User: The target is a lipocalin-like domain-containing protein from a Chitinophagaceae bacterium: MKQKIVFVLITITISTFCYSQCDKKIVLAATGVEVLDDNNDVKIKDTERVTTINYDSKVIEVITENNTRHGTIDSIYCNWKIPFKEGKTFIRGKLSFENGDQWVIKLTINGKDGKLTLLADMEHPDANKMLFVLNKFEESK
The starting binder is a nanobody: EVQLVESGGGLVQTGDSLRLSCAASGSYVDRGDMAWFRQAPGKQRELVARVTSSGDTKYADFAKVRFTISRDTAKQTVYLQMSSLRPEDTAVYYCAVIRGFFTYWGQGTQVTVSS

Here is the predicted structure of the unmutated complex.
């Protein structure tokens, strides 16, 4: 007795919604910064430094109250379980300075337990790691 | 290279006033924010006040009423007027120039407020 197995081909169009924040224009902001030592302990606390960062997949702009710096993004990686709330973005880029120098900067945006942070780590002997608690992290209009 | 020289610290009594001064020199100081930070023994260095090259000011919450920051842009000198000093204001006070991710520090000046 030959059983004919009828395979119903359900063409599931898997719409992989690749929600990638890496292809969007992003704004993030903080109203303070903590400077970390080599052990990631807080060395310096500045509660009044307003910082805004605008970026997309190619360029980055860092705005402090009287200072705007521009740069390019060399690589960007995004992995968010919940967009803008839970996950991680890693950016490697270069910022330009007044004398024409460029310095590598690594940015890590982390969303965990209802808290959004940015760790900024510049490859410069006089720079320290900086930790920001974000009060804005969203697609820019 | 940025150089910062603080002066004006000392021993005072509760309720006294002090004025701290800091002269800055070096490359690109005129584009930086100038600031005062303080560090009490066993504590983190914390912002007291900041002033931009255009004169905009920011204060930590504890400083908003009793302290005033000002800047002489021609001399690249920053001042901190401290009033109604309390023992909890005892700290080393540091002048700083802030340029984005860079912060340049002075050597610090001790302020001690006795009961």
């Amino acid at each position: 007795m030959k059983q004919k197995i009828v395979f119903v081909l359900i063409t599931i169009t898997i719409s992989t919604f690749c929600y990638s924040q890496c292809d969007k224009k992003i704004v993030l902001a903080a109203t303070g910064v903590e400077v970390l030592d080599d052990n990631n302990d807080v060395k310096i606390k500045d509660t009044e430094r307003v910082t805004t960062i605008n970026y997309d997949s190619k360029v980055i702009e860092v705005i402090t109250e009287n200072n705007t710096r521009h740069g390019t993004i060399d690589s960007i990686y995004c992995n968010w379980k919940i967009p803008f709330k839970e996950g991680k973005t890693f950016i490697r880029g270069k910022l330009s300075f007044e004398n024409g120098d460029q310095w590598v900067i690594k940015l890590t945006i982390n969303g965990k337990d209802g808290k959004l942070t940015l760790l900024a780590d510049m490859e410069h002997p006089d720079a320290n790691k900086m930790l920001f608690v974000l009060n804005k992290f969203e697609e820019s209009k | 290279e940025v150089q910062l020289v603080e002066s004006g610290g000392g021993l005072v009594q509760t309720g006294d006033s002090l004025r701290l001064s800091c002269a800055a020199s070096g490359s690109y100081v005129d584009r930086g924010d100038m600031a005062w930070f303080r560090q009490a023994p066993g504590k983190q260095r914390e912002l007291v006040a900041r002033v931009t090259s255009s004169g905009d000011t920011k204060y930590a919450d504890f400083a908003k009423v009793r302290f005033t920051i000002s800047r002489d842009t021609a001399k690249q000198t920053v001042y901190l007027q401290m009033s109604s000093l309390r023992p909890e204001d005892t700290a080393v006070y540091y002048c700083a120039v802030i340029r984005g991710f860079f912060t340049y520090w002075g050597q610090g000046t001790q302020v001690t407020v006795s009961s």
How does it sit on the target?

Expert: Numbering runs sequentially along each chain, without an antibody scheme. The binder's framework residues R45 and L47 pair backbone to backbone with the target strand at K43 and K45, while its F37 and W105 rest on target I44. In CDR2, R50, T52, S54 and K58 meet a polar patch including target D46, E48, E65 and N66. In CDR3, F101 and F102 cover a hydrophobic surface around target L95, F97, M122 and M130.

All structures and outcomes here come from prediction, not measurement. Each variant is compared with the working design, the best one so far.

User: Binder R31 grazes target E98, while binder K58 lies against target E48 and forms a salt bridge with E65. Is R31H with K58T enhancing, neutral or detrimental for affinity?

Expert: Detrimental, by prediction. The variant has no reliable placement on the target. Losing the salt bridge is a plausible cause, but the two substitutions can't be separated.

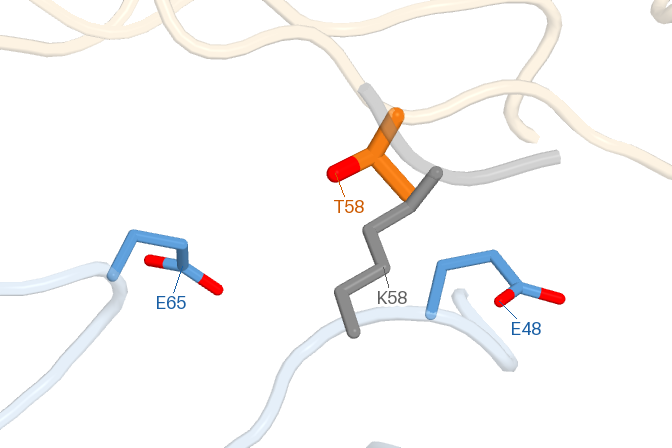
K58T near target E48 and E65, with the old side chain gray, the new one orange and target residues blue. Only one of the repeated predictions is pictured each time, with dashes for its possible hydrogen bonds; a bond that most other predictions lack is treated as absent in the text.

User: Y28, in CDR1, rests against target N99. What's Y28R likely to do to binding?

Expert: It is predicted to diminish it. Where the nanobody sits becomes uncertain, perhaps because a flexible, charged arginine can't reproduce the packing of the flat ring.

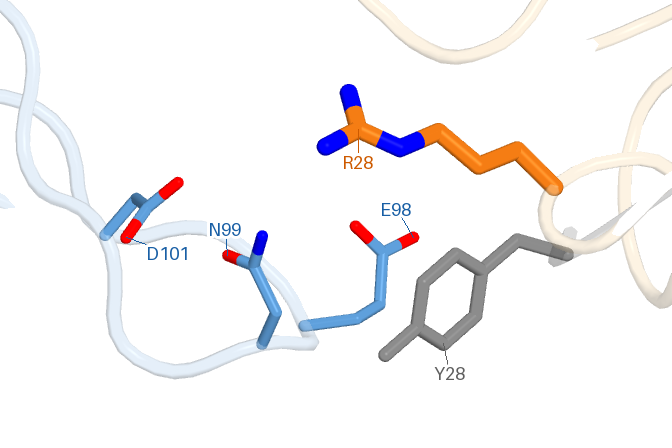
Y28R laid onto the earlier design's pose, with target E98, N99 and D101.

User: Y59, in CDR2, only brushes target E48. Does the Y59I variant gain or lose affinity?

Expert: It loses predicted affinity, and no dependable pose emerges. So faint a contact hardly explains that; the ring may instead support the nanobody's own structure around CDR2.

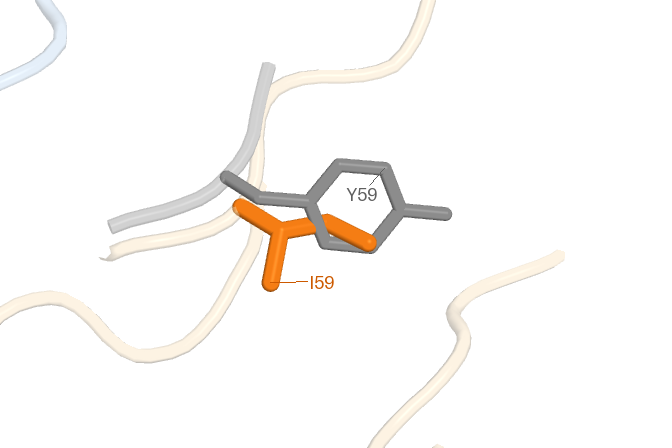
Y59I, with no target residue close enough to draw.

User: Binder T52 sits against target N66 and hydrogen-bonds to it. Explain briefly how T52Y changes binding.

Expert: It erodes modelled binding, leaving the arrangement of the complex unresolved. Tyrosine keeps a hydroxyl, but its ring is probably too bulky for the space threonine occupies.

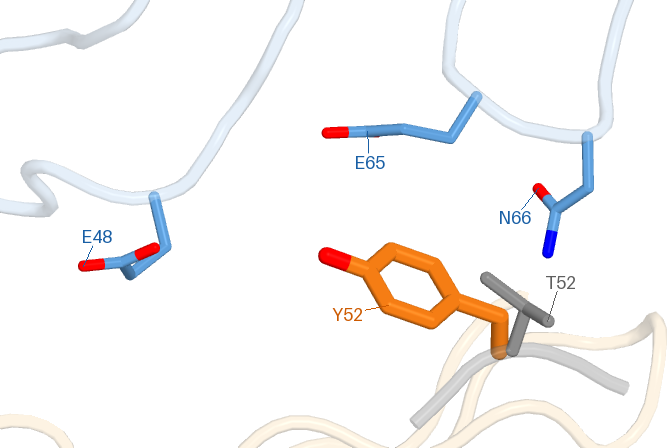
T52Y beside target E48, E65 and N66.

User: Binder D33, in CDR1, has no steady target contact, while F102 touches target F97, M122, H124, D126 and A127. Does D33L with F102I outperform the working design?

Expert: No, they are predicted to perform alike, so neither substitution is kept. The nanobody takes a different pose, with I102 against target V33, R49 and M130, and L33 skimming target W103 and D126. The tie therefore doesn't show that isoleucine can fill phenylalanine's original site.

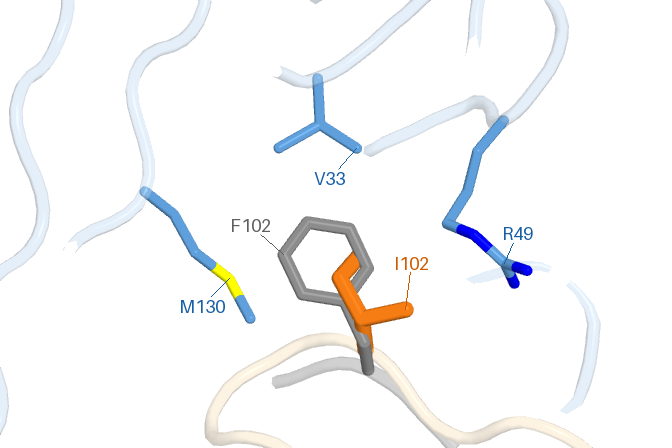
F102I with target V33, R49 and M130, the old binder laid onto the new pose.

User: K58N replaces the binder lysine that reaches target E48 and E65. Rate it as positive, negative or null for affinity.

Expert: Negative, the prediction suggests, with no trustworthy pose. Asparagine, like threonine earlier, is shorter and uncharged, so this acidic spot seems to favor lysine's reach and positive charge.

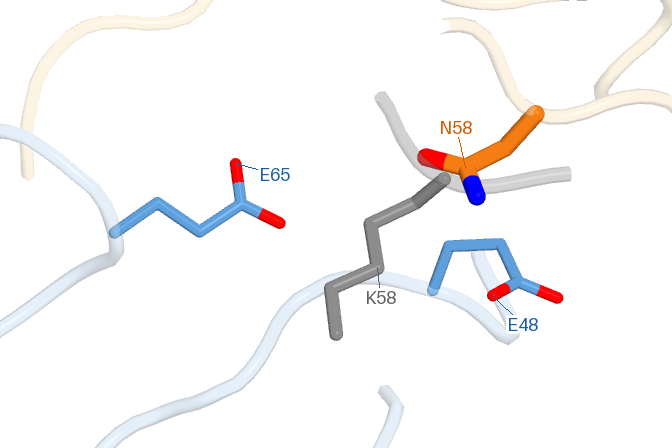
K58N beside target E48 and E65.

User: S54, in CDR2, hydrogen-bonds to target N66. How would you classify the effect of S54F on affinity?

Expert: Neutral, as computed, and it isn't carried forward. F54 leans on target N66, which loses its hydrogen bonds to binder positions 52 and 54. Binder R50 gains packing against target E48, and binder D33 nears the like-charged target E65. New packing may roughly offset the polar losses.

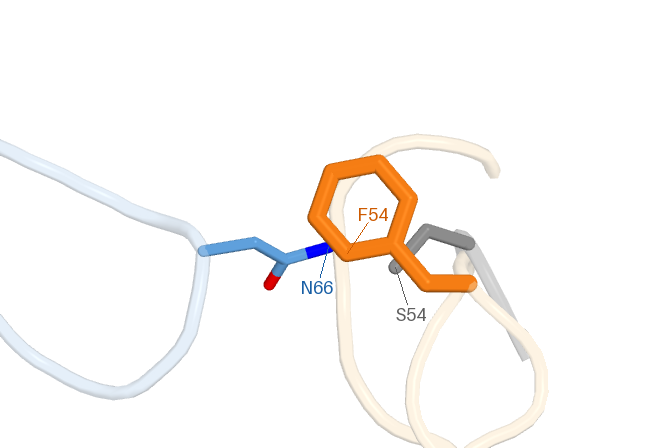
S54F next to target N66.

User: Binder T52 bonds to target N66, and binder Y59 lightly touches target E48. What are T52K and Y59K together likely to do?

Expert: The expected result is weaker binding, and the nanobody can't be placed with confidence. Either substitution could be responsible. Simply adding positive charge near the acidic patch apparently isn't enough.

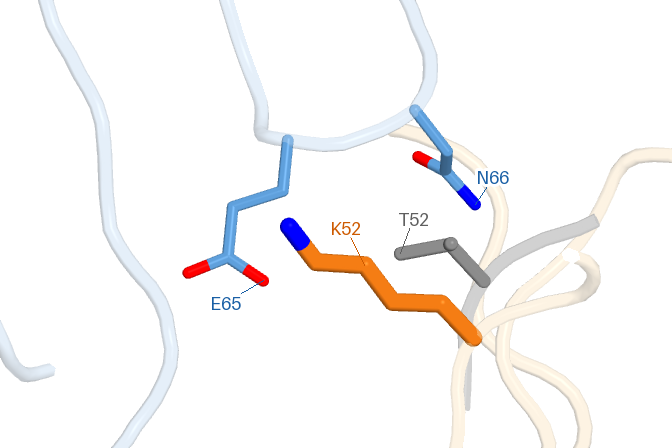
T52K with target E65 and N66.

User: Y59D puts an acid in place of that binder tyrosine at the edge of target E48. Is affinity gained or lost?

Expert: Lost, according to the prediction, and the pose is uncertain. Repulsion from E48 could contribute, but uncharged isoleucine also fares poorly, so removal of the aromatic ring is the likelier common cause.

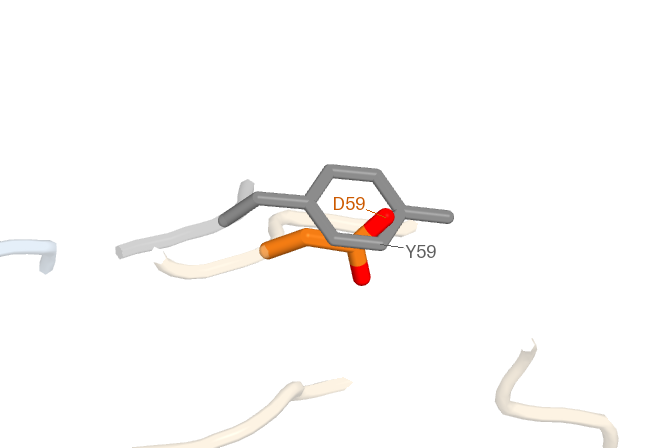
Y59D, with no target residue near enough to show.

User: Binder R50 forms salt bridges with target D46 and E65, hydrogen-bonds to the E48 backbone and lies against R49. How does R50D change binding?

Expert: It leaves predicted binding about as it is, and the working design stays. The pose changes, however: D50 hydrogen-bonds to target N99 and sits near the like-charged target D101. The charge reversal is probably accommodated by docking differently, which is no evidence that the original site accepts an acid.

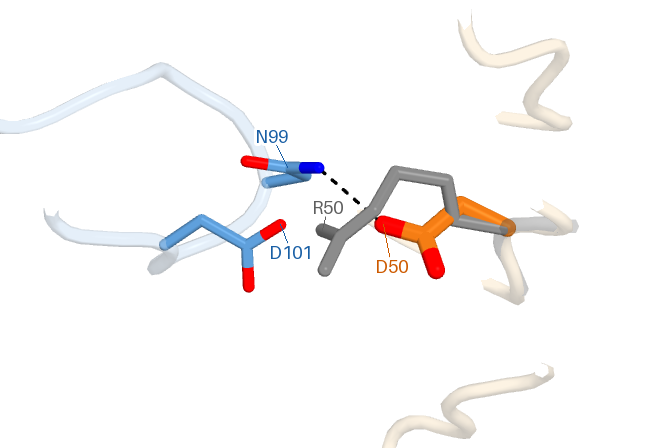
R50D with target N99 and D101, the old binder laid onto the new pose.

User: Binder R31 skims target E98, and I98 in CDR3 skims target D46 and R49. Does R31Q with I98F bind better than the working design?

Expert: No, it is predicted to underperform, without a well-defined pose. The marginal contacts of the old residues don't explain the loss, and neither substitution can be singled out.

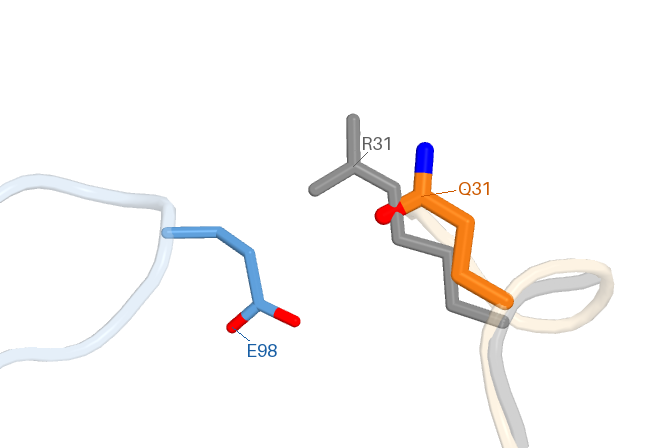
R31Q near target E98.

User: D33E lengthens a binder residue with no steady contact, and F101H replaces the ring lying among target V62, L95, I105, M122 and M130. Is the pair positive, negative or null?

Expert: Strongly negative for predicted affinity. No convincing complex forms in the model. A polar histidine probably suits that hydrophobic patch badly, though D33E may share the blame.

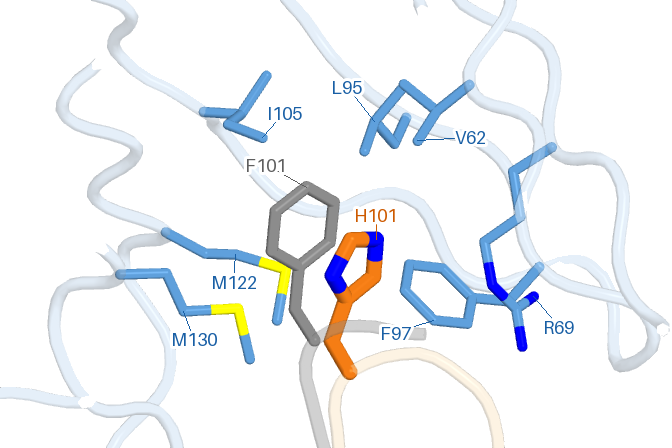
F101H among target V62, R69, L95, F97, I105, M122 and M130.

User: Back to binder R50, which bridges target D46 and E65. Classify R50K: enhancing, neutral or detrimental?

Expert: Enhancing, in the prediction, so R50K enters the working design. K50 keeps the salt bridge to target D46 and the bond to the E48 backbone, and packs against E48. It gives up target E65 and lies near the positive R49, but binder D61 is no longer close to target E48. A better fit for the slimmer side chain and relief of that acid pairing may outweigh the costs.

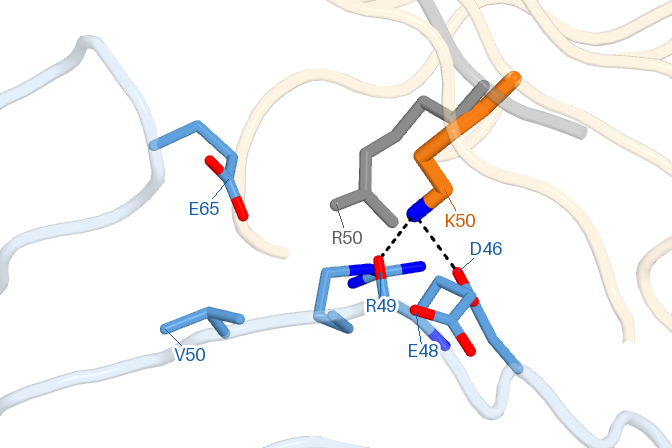
R50K with target D46, E48, R49, V50 and E65.

User: Binder G100 now grazes target R49 and M130. Binder F101 contacts target L95, I105, A120, M122 and M130, and bonds through its backbone to N128. What's G100D with F101I likely to do?

Expert: It is expected to diminish binding greatly, and the pose becomes unreliable. Aspartate may bring a charge too near the hydrophobic surface, or isoleucine, which branches close to the backbone, may fit the loop poorly. The pair leaves both possibilities open.

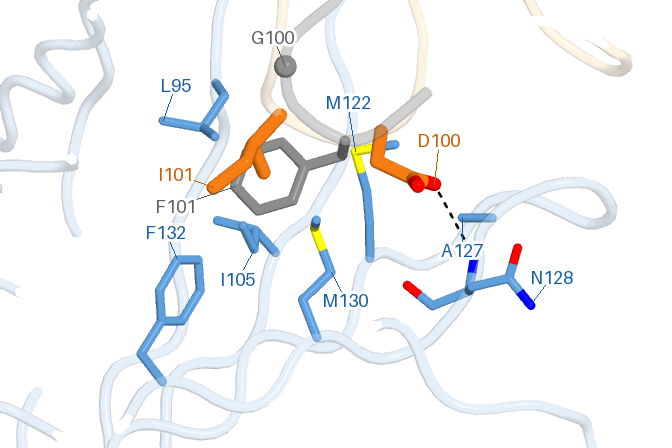
F101I and G100D with target L95, I105, M122, A127, N128, M130 and F132.

User: Binder K50 holds target D46 and the E48 backbone, while binder I98 just reaches target D46 and R49. Tell me whether K50R with I98R gains or loses affinity.

Expert: It loses a great deal of predicted affinity. R98 takes over the bonds to target D46 and the E48 backbone, leaving R50 paired with target E65. Binder F101 picks up target F132, but binder L47 and F102 lose their packing on target D46 and D126, respectively. K50R undoes an earlier gain, and the arginines may also compete for one acidic site.

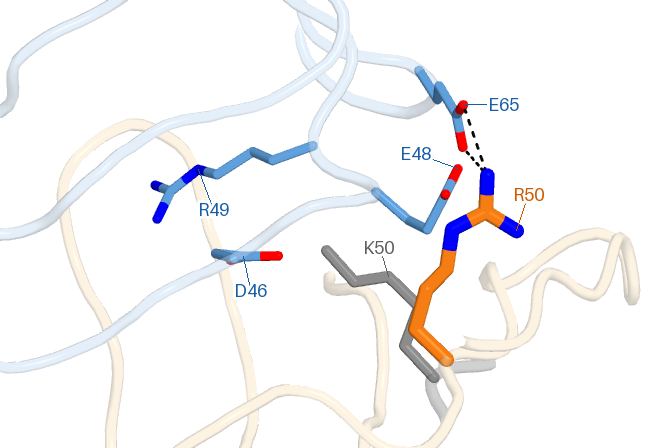
K50R with target D46, E48, R49 and E65.

User: Binder Y59 brushes target E48, and binder F101 sits on the hydrophobic patch with its backbone bonded to target N128. How do Y59F and F101L together change binding?

Expert: They boost modelled binding, and both are carried forward. F59 still brushes E48, while L101 only lightly touches target V62, L95 and M130. New hydrogen bonds reach target N66 from binder D33 and the backbones of I98 and G100. The gain may come from CDR3 settling differently, though neither substitution can take the credit alone.

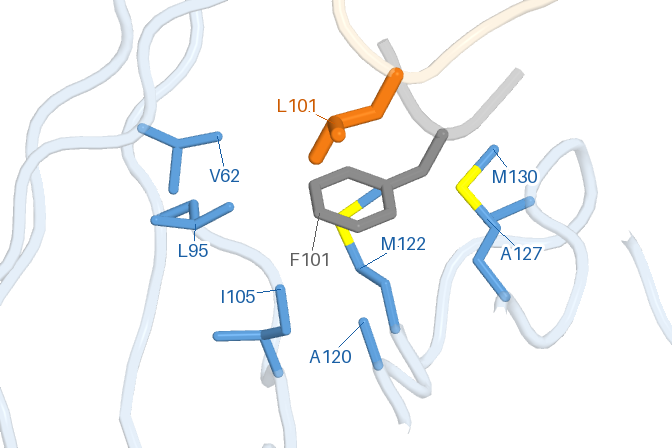
F101L among target V62, L95, I105, A120, M122, A127 and M130.

User: T103, in CDR3, hydrogen-bonds to target R49. Does the T103L variant outperform the working design?

Expert: No, its predicted binding is far worse, with no settled placement. Leucine is larger and has no hydroxyl to accept a bond from arginine, so the lost bond, crowding or both could be responsible.

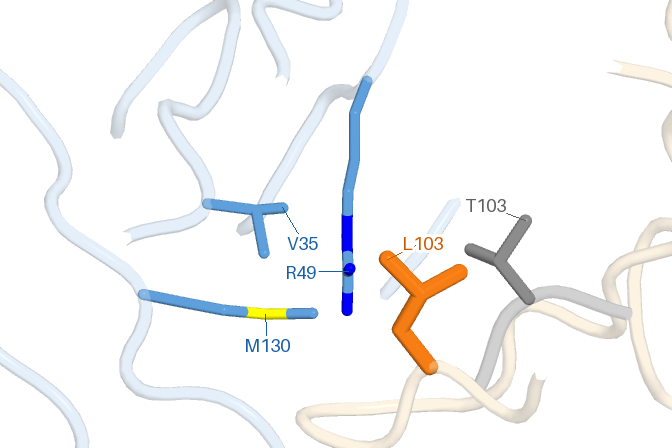
T103L beside target V35, R49 and M130.

User: Binder G100 bonds to target N66 through its backbone. How would you rate G100F for affinity?

Expert: Positive, as predicted, and it joins the working design. F100 keeps that backbone bond and lays its ring against target V62, T64, N67, R69, L95 and F97. Binder L101 now packs against target M130, and binder Y104 touches and hydrogen-bonds to target D126. The ring probably covers surface that glycine leaves bare, helping to seat the rest of the loop.

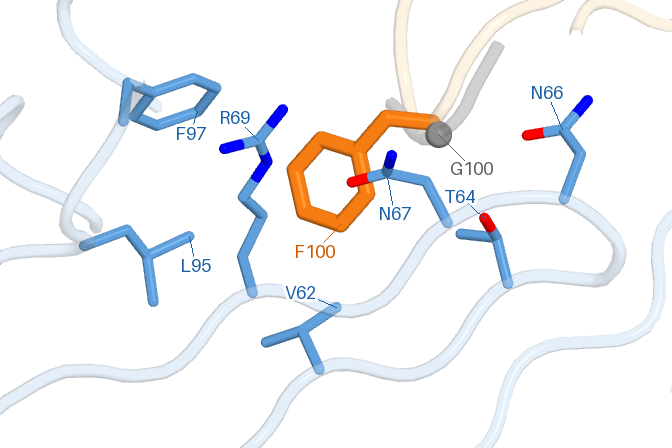
G100F with target V62, T64, N66, N67, R69, L95 and F97.

User: Which design is best overall?

Expert: The one carrying R50K, Y59F, G100F and F101L. It is predicted to bind far better than the start, with a confidently modelled interface: EVQLVESGGGLVQTGDSLRLSCAASGSYVDRGDMAWFRQAPGKQRELVAKVTSSGDTKFADFAKVRFTISRDTAKQTVYLQMSSLRPEDTAVYYCAVIRFLFTYWGQGTQVTVSS

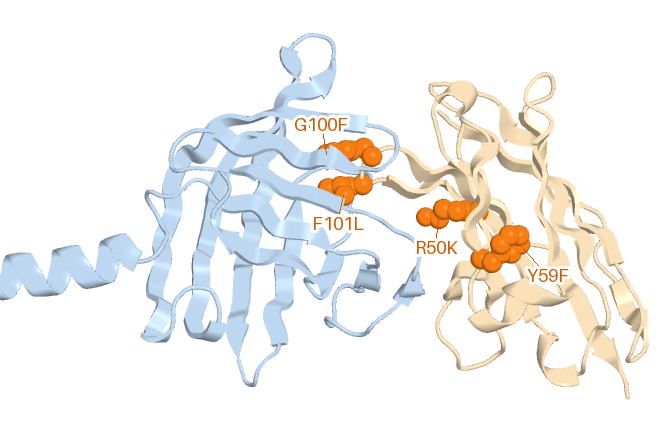
The final complex, with the target pale blue, the binder pale orange and side chains that differ from the start as orange spheres.

User: What does this target want from a binder?

Expert: The predictions favor a hydrophobic CDR3 tip, with F100, L101 and F102 spread over target V62, L95, F97, M122 and M130. Polar contacts border it: binder T103 with target R49, binder Y104 with target D126, and the CDR3 backbone with target N66.

On the acidic patch, they favor lysines at binder 50 and 58, paired with target D46 and E65, along with a small residue at binder 52 and an aromatic ring at 59. The framework's pairing with target K43 and K45 and its packing on I44 persist in the final design, though no variant tests them.

They disfavor short, uncharged residues at binder 58, bulk at 52, loss of the ring at 59, arginine at 28 and leucine at 103. Polar or acidic residues at the CDR3 tip and larger residues at binder 98 also look unfavorable, although that evidence comes only from paired substitutions.